# Designing a small helical binder for a glutaredoxin

The target is a glutaredoxin from Alphaproteobacteria, one of a family of small proteins that carry out thiol-disulfide chemistry. The binder is a 63-residue miniprotein that meets it with two helices.

Target sequence, numbered from 1: MEIDIYTSPLCGFCTIAKNLLIKKGVDFNEFDVLKDPSLKPIMVERANGAKTVPQIFINEQHIGGWEQLFGLDQIGKLDEILIKK

Starting binder, numbered from 1: SLELLRQIASEYPRISRAYDEHRAEAARAPSDDILDNVAELKQNLIGLARFGRRQLPIWEAQQ

Here is the predicted structure of the unmutated complex.
């Protein structure tokens, strides 16, 4: 299972989203768009035009940003996604 | 939830300090990069404040 999250240190919701993934006990790859600005256009392309961080991908499926991630967790769907791998 | 409110309360001061610092640097030595960072930080503070305001009434209603 591959989980990718695009982040910035200037983003409080990036920290909060990472903490949720850590709480779920999953590993993830972090792509810091401030440290490497070339990652920003890659994120935007993968995210079908979304320009904000964070953006979360699970097995190449675009989950969305922090609102979508927390929404899935709130209704119990995130655990199901993470189990399927 | 209470844990989410705690995380927002922890992140808001950190982002606020970064915003103040980047604004000061932008005033002294403006560049496209620093101005972009200032704008991103401002939007992040607005988002954290808005989301925190939405969570507090839900938590209070559960008391």
């Amino acid at each position: 299972m591959e989980i990718d999250i695009y982040t910035s240190p200037l983003c409080g919701f990036c920290t909060i989203a990472k903490n949720l993934l850590i709480k779920k006990g999953v590993d993830f790859n972090e792509f810091d768009v401030l440290k490497d600005p070339s990652l920003k256009p890659i994120m935007v392309e993968r995210a079908n035009g979304a320009k904000t961080v964070p953006q979360i991908f699970i097995n190449e499926q675009h989950i969305g940003g922090w609102e979508q991630l927390f929404g899935l967790d709130q209704i119990g769907k995130l655990d199901e996604i993470l189990i399927k791998k | 939830s209470l844990e989410l409110l705690r995380q927002i309360a922890s992140e808001y001061p950190r982002i606020s300090r970064a915003y103040d610092e980047h604004r000061a640097e932008a005033a002294r030595a403006p560049s496209d990069d620093i101005l972009d960072n200032v704008a991103e930080l401002k939007q992040n503070l607005i988002g954290l404040a808005r989301f925190g305001r939405r969570q507090l009434p839900i938590w209070e209603a559960q008391q």

The site on the target joins a loop, with Pro9, Leu10 and Cys11, to the helix that follows it, with Gly12, Phe13, Thr15, Ile16 and Asn19. Trp66 and Phe70, on another helix, form a greasy edge. In the starting design, binder helix 1 uses Leu4, Gln7, Glu11, Arg14 and Ile15, while helix 2 uses Asn37, Leu41, Asn44, Leu48 and Phe51.

Structures and binding effects here are all computed; however plausible they look, none has been measured. Each trial changes the best design so far, which at first is the starting design.

## Trial 1: asparagine in place of Gln7, aspartate in place of Glu11, serine in place of Glu40

What happens when three polar binder residues, two on helix 1 and one on helix 2, all become shorter?

Prediction: the modelled interaction gets much weaker, and the starting design stays in place. Gln7 lies on the target's Ile16 and Asn19 and hydrogen-bonds to Asn19; Glu11 does the same with Gly12 and Thr15, bonding to Thr15. Glu40 only grazes the loop. The mutated binder has no settled pose, perhaps because the shorter side chains reach less well.

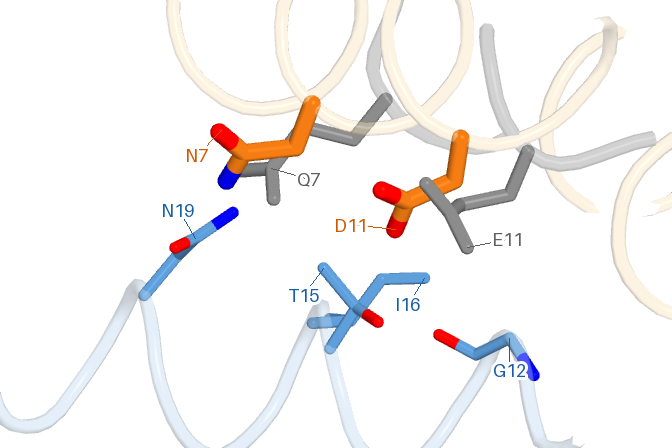
Asparagine in place of Gln7 and aspartate in place of Glu11, with target residues Gly12, Thr15, Ile16 and Asn19; old side chains are gray, new ones orange and the target's blue. Here and below, any dashes link polar atoms that lie close in one sampled model; only those that persist from model to model count as bonds in the text.

## Trial 2: methionine in place of Gln7, histidine in place of Glu11, glutamine in place of Glu40

Can the same three binder positions take side chains of different character but more similar size?

Prediction: this variant is expected to be a much weaker binder, so it is not carried forward. Again the model is unsure how the binder sits. Methionine cannot replace the hydrogen bond from Gln7 to the target's Asn19, which may be part of the loss, though the three mutations can't be separated.

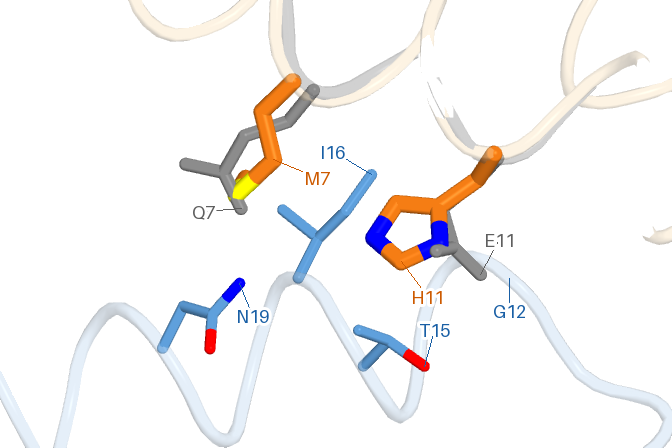
Methionine in place of Gln7 and histidine in place of Glu11, laid onto the earlier design's pose, near target residues Gly12, Thr15, Ile16 and Asn19.

## Trial 3: leucine in place of Asn37, phenylalanine in place of Leu41

Binder residues 37 and 41 both rest on the target's Leu10. Does more greasy surface there help?

Prediction: the pair is predicted to destabilize the complex by a wide margin, and the best design so far is unchanged. Asn37 and Leu41 each touch Leu10 beforehand; afterwards no reliable contacts remain to compare. One possible reason is that phenylalanine is too bulky for the space leucine fills.

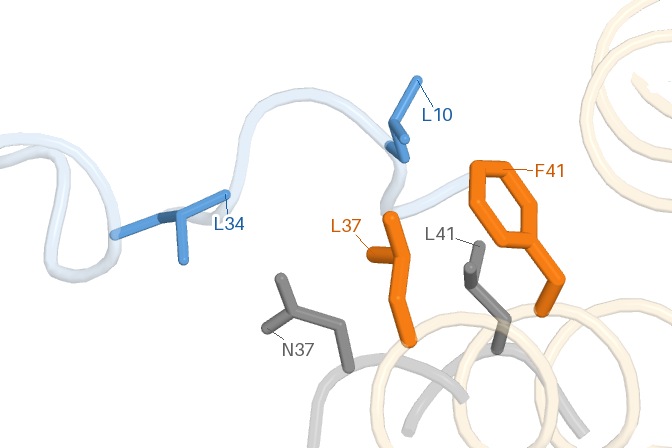
Leucine in place of Asn37 and phenylalanine in place of Leu41, with target residues Leu10 and Leu34.

## Trial 4: threonine in place of Glu11, tyrosine in place of Arg14, asparagine in place of Arg54

What if two polar contacts on helix 1 are altered, along with Arg54, a helix 2 residue without a steady contact?

Prediction: the variant comes out far behind, and the starting design still leads. Before the change, Glu11 hydrogen-bonds to the target's Thr15 and Arg14 to the backbone of Pro9. Afterwards the placement is uncertain. Threonine is much shorter than glutamate, so its reach to Thr15 is probably reduced.

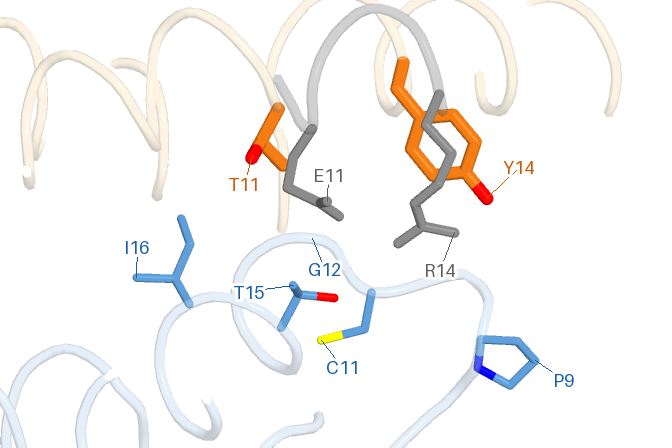
Threonine in place of Glu11 and tyrosine in place of Arg14, with target residues Pro9, Cys11, Gly12, Thr15 and Ile16.

## Trial 5: proline in place of Asn44, phenylalanine in place of Arg54

How does helix 2 respond to a proline at its contact with Cys11 and Gly12, plus an aromatic ring further along?

Prediction: a large loss is expected in binding strength, and the mutations are dropped. Asn44 touches the target's Cys11 and hydrogen-bonds to the backbone of Gly12. Proline's side chain cannot make that bond, and proline tends to disrupt helices, a likely reason for the lack of a dependable pose.

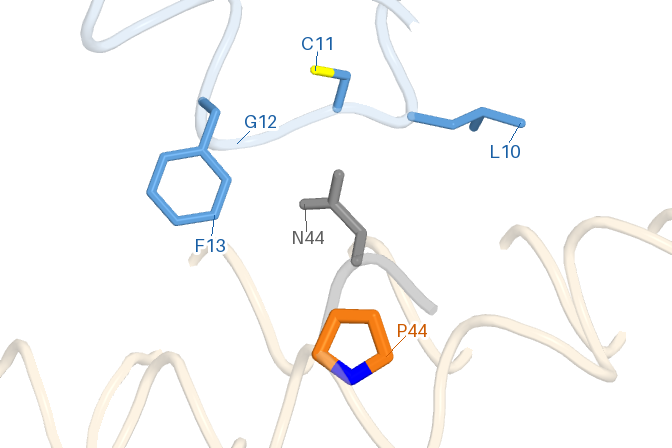
Proline in place of Asn44, laid onto the earlier design's pose, with target residues Leu10, Cys11, Gly12 and Phe13.

## Trial 6: asparagine in place of Gln7, phenylalanine in place of Asn37, tyrosine in place of Glu40

Can two aromatic residues on helix 2 accompany a shorter amide on helix 1?

Prediction: the modelled interaction gets weaker, so the starting design holds its place. This time the pose is clear. Asn7 still touches the target's Ile16 but loses Asn19, Phe37 keeps Leu10, and Tyr40 only brushes the loop. Elsewhere, Glu3 gains a salt bridge with Lys23, while the hydrogen bonds from Glu11 to Thr15 and Arg14 to Pro9 disappear. Those lost polar contacts may outweigh the gain.

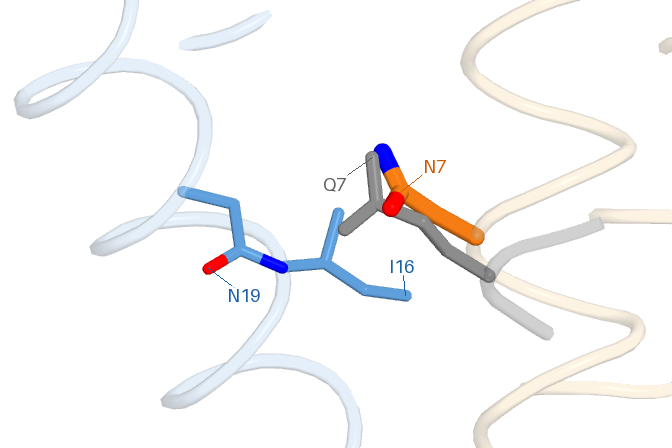
Asparagine in place of Gln7, with target residues Ile16 and Asn19.

## Trial 7: phenylalanine in place of Leu4, lysine in place of Asn44

Does a ring suit the binder position facing Phe70, and a charge the one facing Cys11 and Gly12?

Prediction: the complex is predicted to be strongly destabilized, and the variant is set aside. Leu4 starts out against the target's Phe70, and Asn44 hydrogen-bonds to the backbone of Gly12. Neither new contact can be read with confidence. Lysine is longer than asparagine and charged, so it may fit poorly, but the trial doesn't say which mutation does the harm.

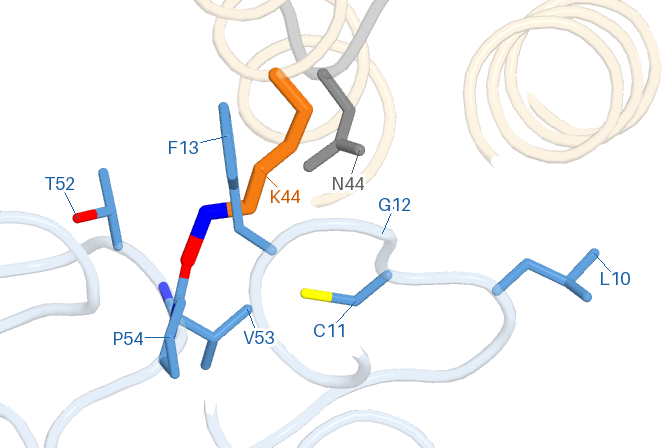
Lysine in place of Asn44, with target residues Leu10, Cys11, Gly12, Phe13, Thr52, Val53 and Pro54.

## Trial 8: glutamine in place of Glu11, alanine in place of Phe51

What follows from removing a charge on helix 1 and a large ring on helix 2?

Prediction: the variant comes out ahead and becomes the best design so far. Gln11 gives up the hydrogen bond to the target's Thr15 but keeps touching Gly12 and Thr15 and adds Ile16. Ala51 still meets Phe13 and Trp66, and Leu4 now reaches Trp66 too. An uncharged side chain may sit more easily beside Ile16, but nothing here separates the two mutations.

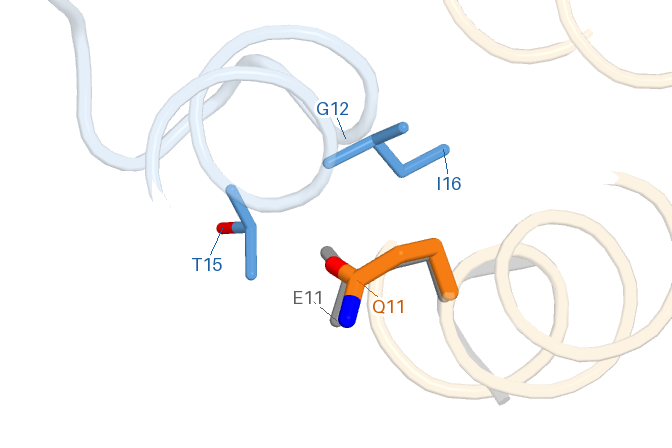
Glutamine in place of Glu11, with target residues Gly12, Thr15 and Ile16.

## Trial 9: alanine in place of Gln7, lysine in place of Leu48

Can helix 1 do with less at position 7 while helix 2 presents a charge to Phe13?

Prediction: it is expected to be a much weaker binder, and the winner of trial 8 remains in front. Gln7 had its hydrogen bond to the target's Asn19, and Leu48 its greasy contact with Phe13. Alanine is too small to replace the first, and a charged lysine is probably a poor match for the second. The model settles on no clear pose.

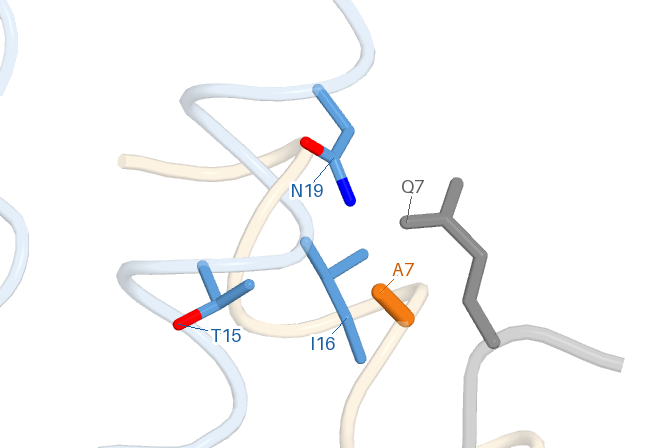
Alanine in place of Gln7, laid onto the earlier design's pose, with target residues Thr15, Ile16 and Asn19.

## Trial 10: phenylalanine in place of Glu3, arginine in place of Glu40

What does a reversed charge at position 40 do, combined with a ring near the start of helix 1?

Prediction: the interaction is modelled as far weaker, and neither mutation is kept. In the best design so far, Glu40 hydrogen-bonds to the target's Ser8 and touches Leu10, while Glu3 has no steady contact. The new pose is unreliable. Losing the Glu40 contacts may matter, but the share due to Phe3 is unknown.

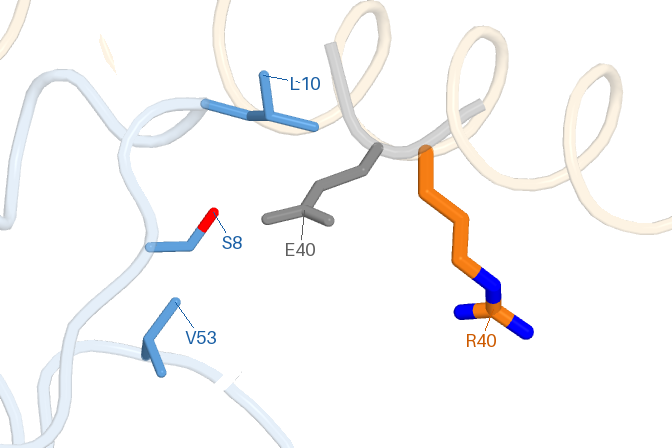
Arginine in place of Glu40, laid onto the earlier design's pose, with target residues Ser8, Leu10 and Val53.

## Trial 11: methionine in place of Leu4, glutamate in place of Arg14

Will a more flexible greasy residue and an opposite charge work on helix 1?

Prediction: this pair falls far behind, leaving the best design so far as it was. Leu4 touches the target's Trp66 and Phe70; Arg14 hydrogen-bonds to Thr15 and to the backbone of Pro9. Glutamate is shorter than arginine and opposite in charge, so it probably cannot stand in for it. No trustworthy pose shows what replaces these contacts.

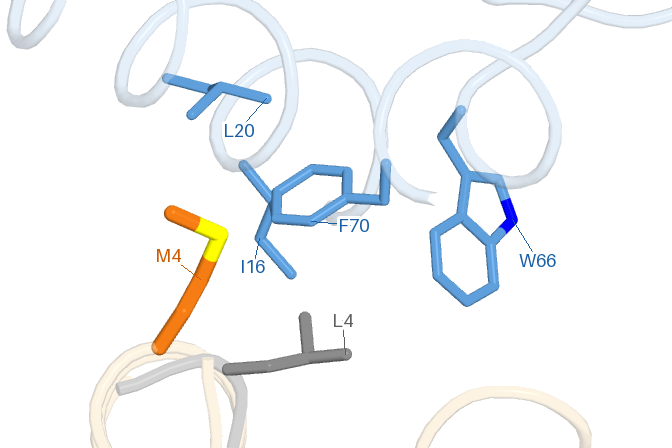
Methionine in place of Leu4, laid onto the earlier design's pose, with target residues Ile16, Leu20, Trp66 and Phe70.

## Trial 12: leucine in place of Arg14, methionine in place of Glu40, asparagine in place of Ala51

What if two charged binder residues turn greasy and a small greasy one turns polar?

Prediction: the trio is predicted to destabilize the complex severely, and it goes no further. Arg14 and Glu40 both hydrogen-bond to the target's loop, and Ala51 touches Phe13 and Trp66. Leucine and methionine cannot replace those side-chain hydrogen bonds, a plausible cause of the drop. The binder's position becomes uncertain.

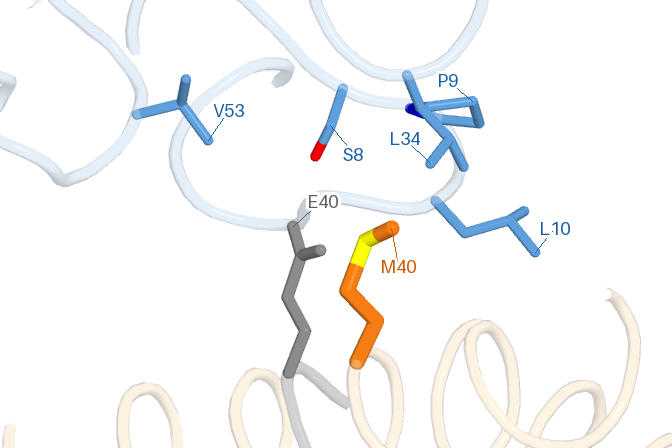
Methionine in place of Glu40, with target residues Ser8, Pro9, Leu10, Leu34 and Val53.

## Trial 13: methionine in place of Leu41, arginine in place of Leu48

How do two leucine contacts on helix 2 fare when one becomes flexible and the other charged?

Prediction: much weaker binding is expected, so both leucines stay. Leu41 touches the target's Leu10, and Leu48 touches Phe13. Arginine's charge is likely to be unwelcome against Phe13, in line with the lysine result at the same position, although each came with a partner. Once more, no firm pose emerges.

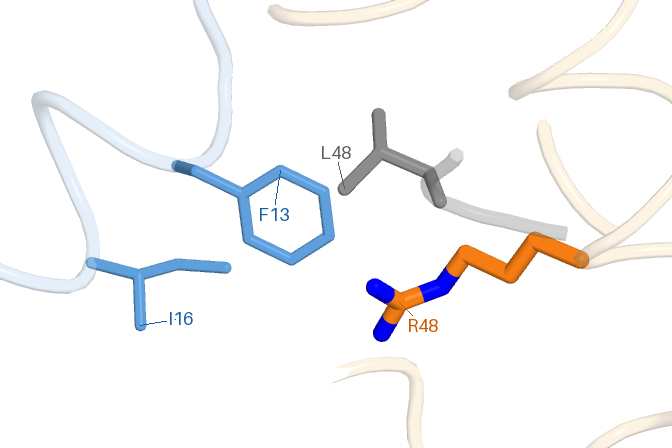
Arginine in place of Leu48, laid onto the earlier design's pose, with target residues Phe13 and Ile16.

## Trial 14: glutamine in place of Asn37, glutamate in place of Gln55, alanine in place of Pro57

What does a slightly longer amide do at position 37, with two mutations further along helix 2?

Prediction: the modelled interaction gets stronger, and this becomes the best design so far. Asn37 touches only the target's Leu10; Gln37 touches Leu10 and Leu34. The extra length probably helps it reach. Positions 55 and 57 have no steady target contact before or after, so any contribution from them is not visible at the interface.

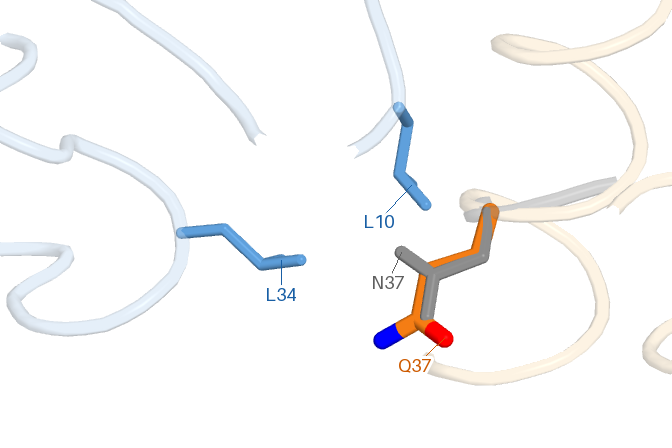
Glutamine in place of Asn37, with target residues Leu10 and Leu34.

## Trial 15: lysine in place of Gln37, methionine in place of Leu41

Can position 37 carry a charge while position 41 becomes more flexible?

Prediction: the variant drops far behind, and Gln37 and Leu41 remain. Yet Lys37 still touches the target's Leu10 and Leu34, Met41 still touches Leu10, and Ile15 even gains Leu10. The contacts therefore don't explain the size of the loss. Lysine's charge beside two leucines is one possible factor.

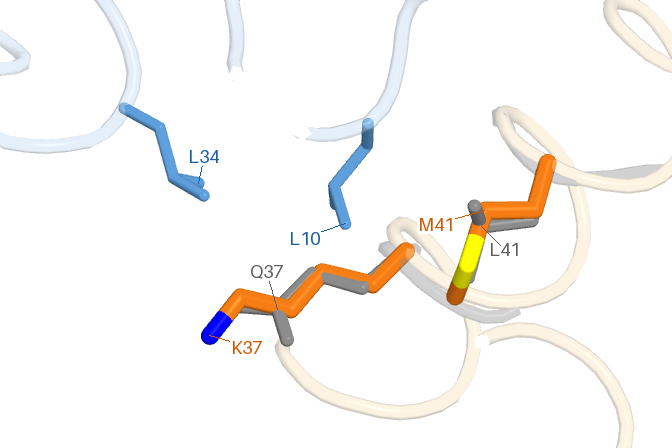
Lysine in place of Gln37 and methionine in place of Leu41, with target residues Leu10 and Leu34.

## Trial 16: glycine in place of Leu41, phenylalanine in place of Leu48

What if one helix 2 leucine loses its side chain and another becomes a ring?

Prediction: the complex is expected to be far less stable, so the trial 14 design is retained. Glycine has no side chain to cover the target's Leu10 and also tends to loosen helices, which may contribute. Phe48 is greasy, like the leucine that touched Phe13, but bulkier. Where the binder would settle is unclear.

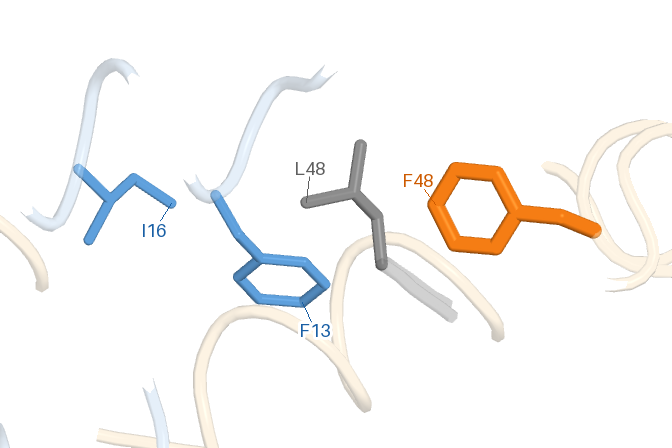
Phenylalanine in place of Leu48, laid onto the earlier design's pose, with target residues Phe13 and Ile16.

## Trial 17: tyrosine in place of Leu4, isoleucine in place of Gln7

Does helix 1 gain from a ring that can also hydrogen-bond, next to a greasy residue at position 7?

Prediction: a much weaker binder is expected, and the mutations are left out. Tyr4 keeps the target's Phe70, adds Gln74 and hydrogen-bonds to the backbone of Phe70. Ile7 keeps Ile16 but cannot make the hydrogen bond to Asn19. That loss may count, though the contacts alone don't account for so large a fall.

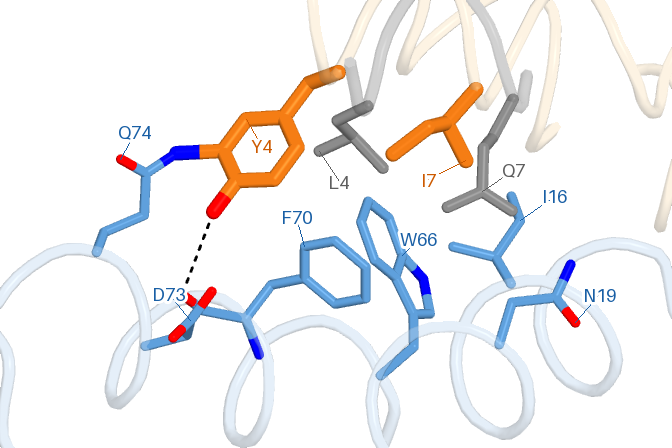
Tyrosine in place of Leu4 and isoleucine in place of Gln7, with target residues Ile16, Asn19, Trp66, Phe70, Asp73 and Gln74.

## Trial 18: isoleucine in place of Gln7, glutamate in place of Gln11, alanine in place of Leu41

What happens when glutamate returns at position 11, with a greasy residue at 7 and a small one at 41?

Prediction: the trio comes out well behind the best design so far, which stands. Glu11 regains its hydrogen bond to the target's Thr15 but loses Ile16. Ile7 touches Ile16 and Asn19 without hydrogen-bonding, and Ala41 scarcely meets Leu10. Leu4 also leaves Phe70. Alanine's small size probably explains the thinner contact with Leu10, but not necessarily the whole result.

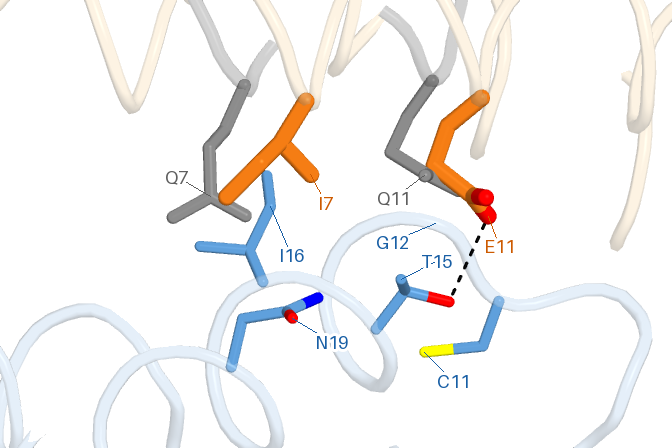
Glutamate in place of Gln11 and isoleucine in place of Gln7, with target residues Cys11, Gly12, Thr15, Ile16 and Asn19.

## The overall best design

The best design overall is the one from trial 14. It carries Gln11, Gln37, Ala51, Glu55 and Ala57, and is predicted to bind far more strongly than the starting design.

Final binder: SLELLRQIASQYPRISRAYDEHRAEAARAPSDDILDQVAELKQNLIGLARAGRRELAIWEAQQ

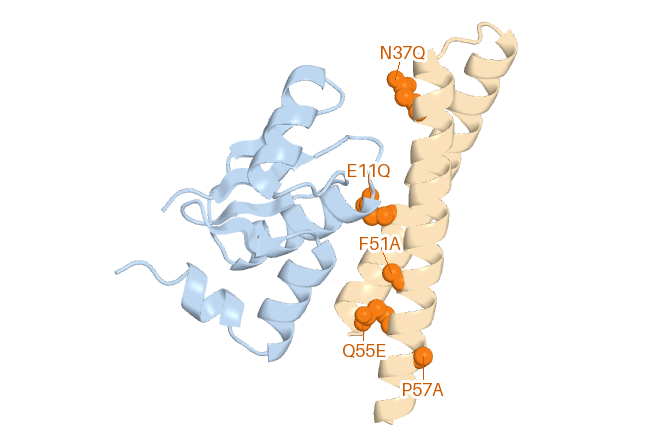
The whole final complex, with the target pale blue, the binder pale orange and the side chains that differ from the start as orange spheres.

## What this target wants from a binder

The predictions favor a greasy strip flanked by well-placed polar groups. On the binder, Leu4 faces the target's Phe70, Leu41 faces Leu10 and Leu48 faces Phe13. Every substitute tried at these leucines sits in a losing trial, including larger rings, methionine and, at 48, positive charges. Since each had company, the case for leucine is consistent rather than proven. At position 51, a small alanine is enough to touch Phe13 and Trp66.

The polar positions seem to need particular side chains. Gln7 hydrogen-bonds to the target's Asn19, Arg14 to Thr15 and the Pro9 backbone, Glu40 to Ser8, and Asn44 to the Gly12 backbone. No replacement at any of them appears in a winning trial. Glutamine is favored at 11, near Gly12, Thr15 and Ile16, and at 37, across Leu10 and Leu34, though both arrived alongside other mutations. In the final model, Arg54 also forms a salt bridge with the target's Glu67.

The predictions advise against charge facing Phe13, proline or lysine at position 44, and trimming the side chains that cover Leu10. They also warn that keeping contacts is not enough: some variants keep most of theirs and still fall far behind.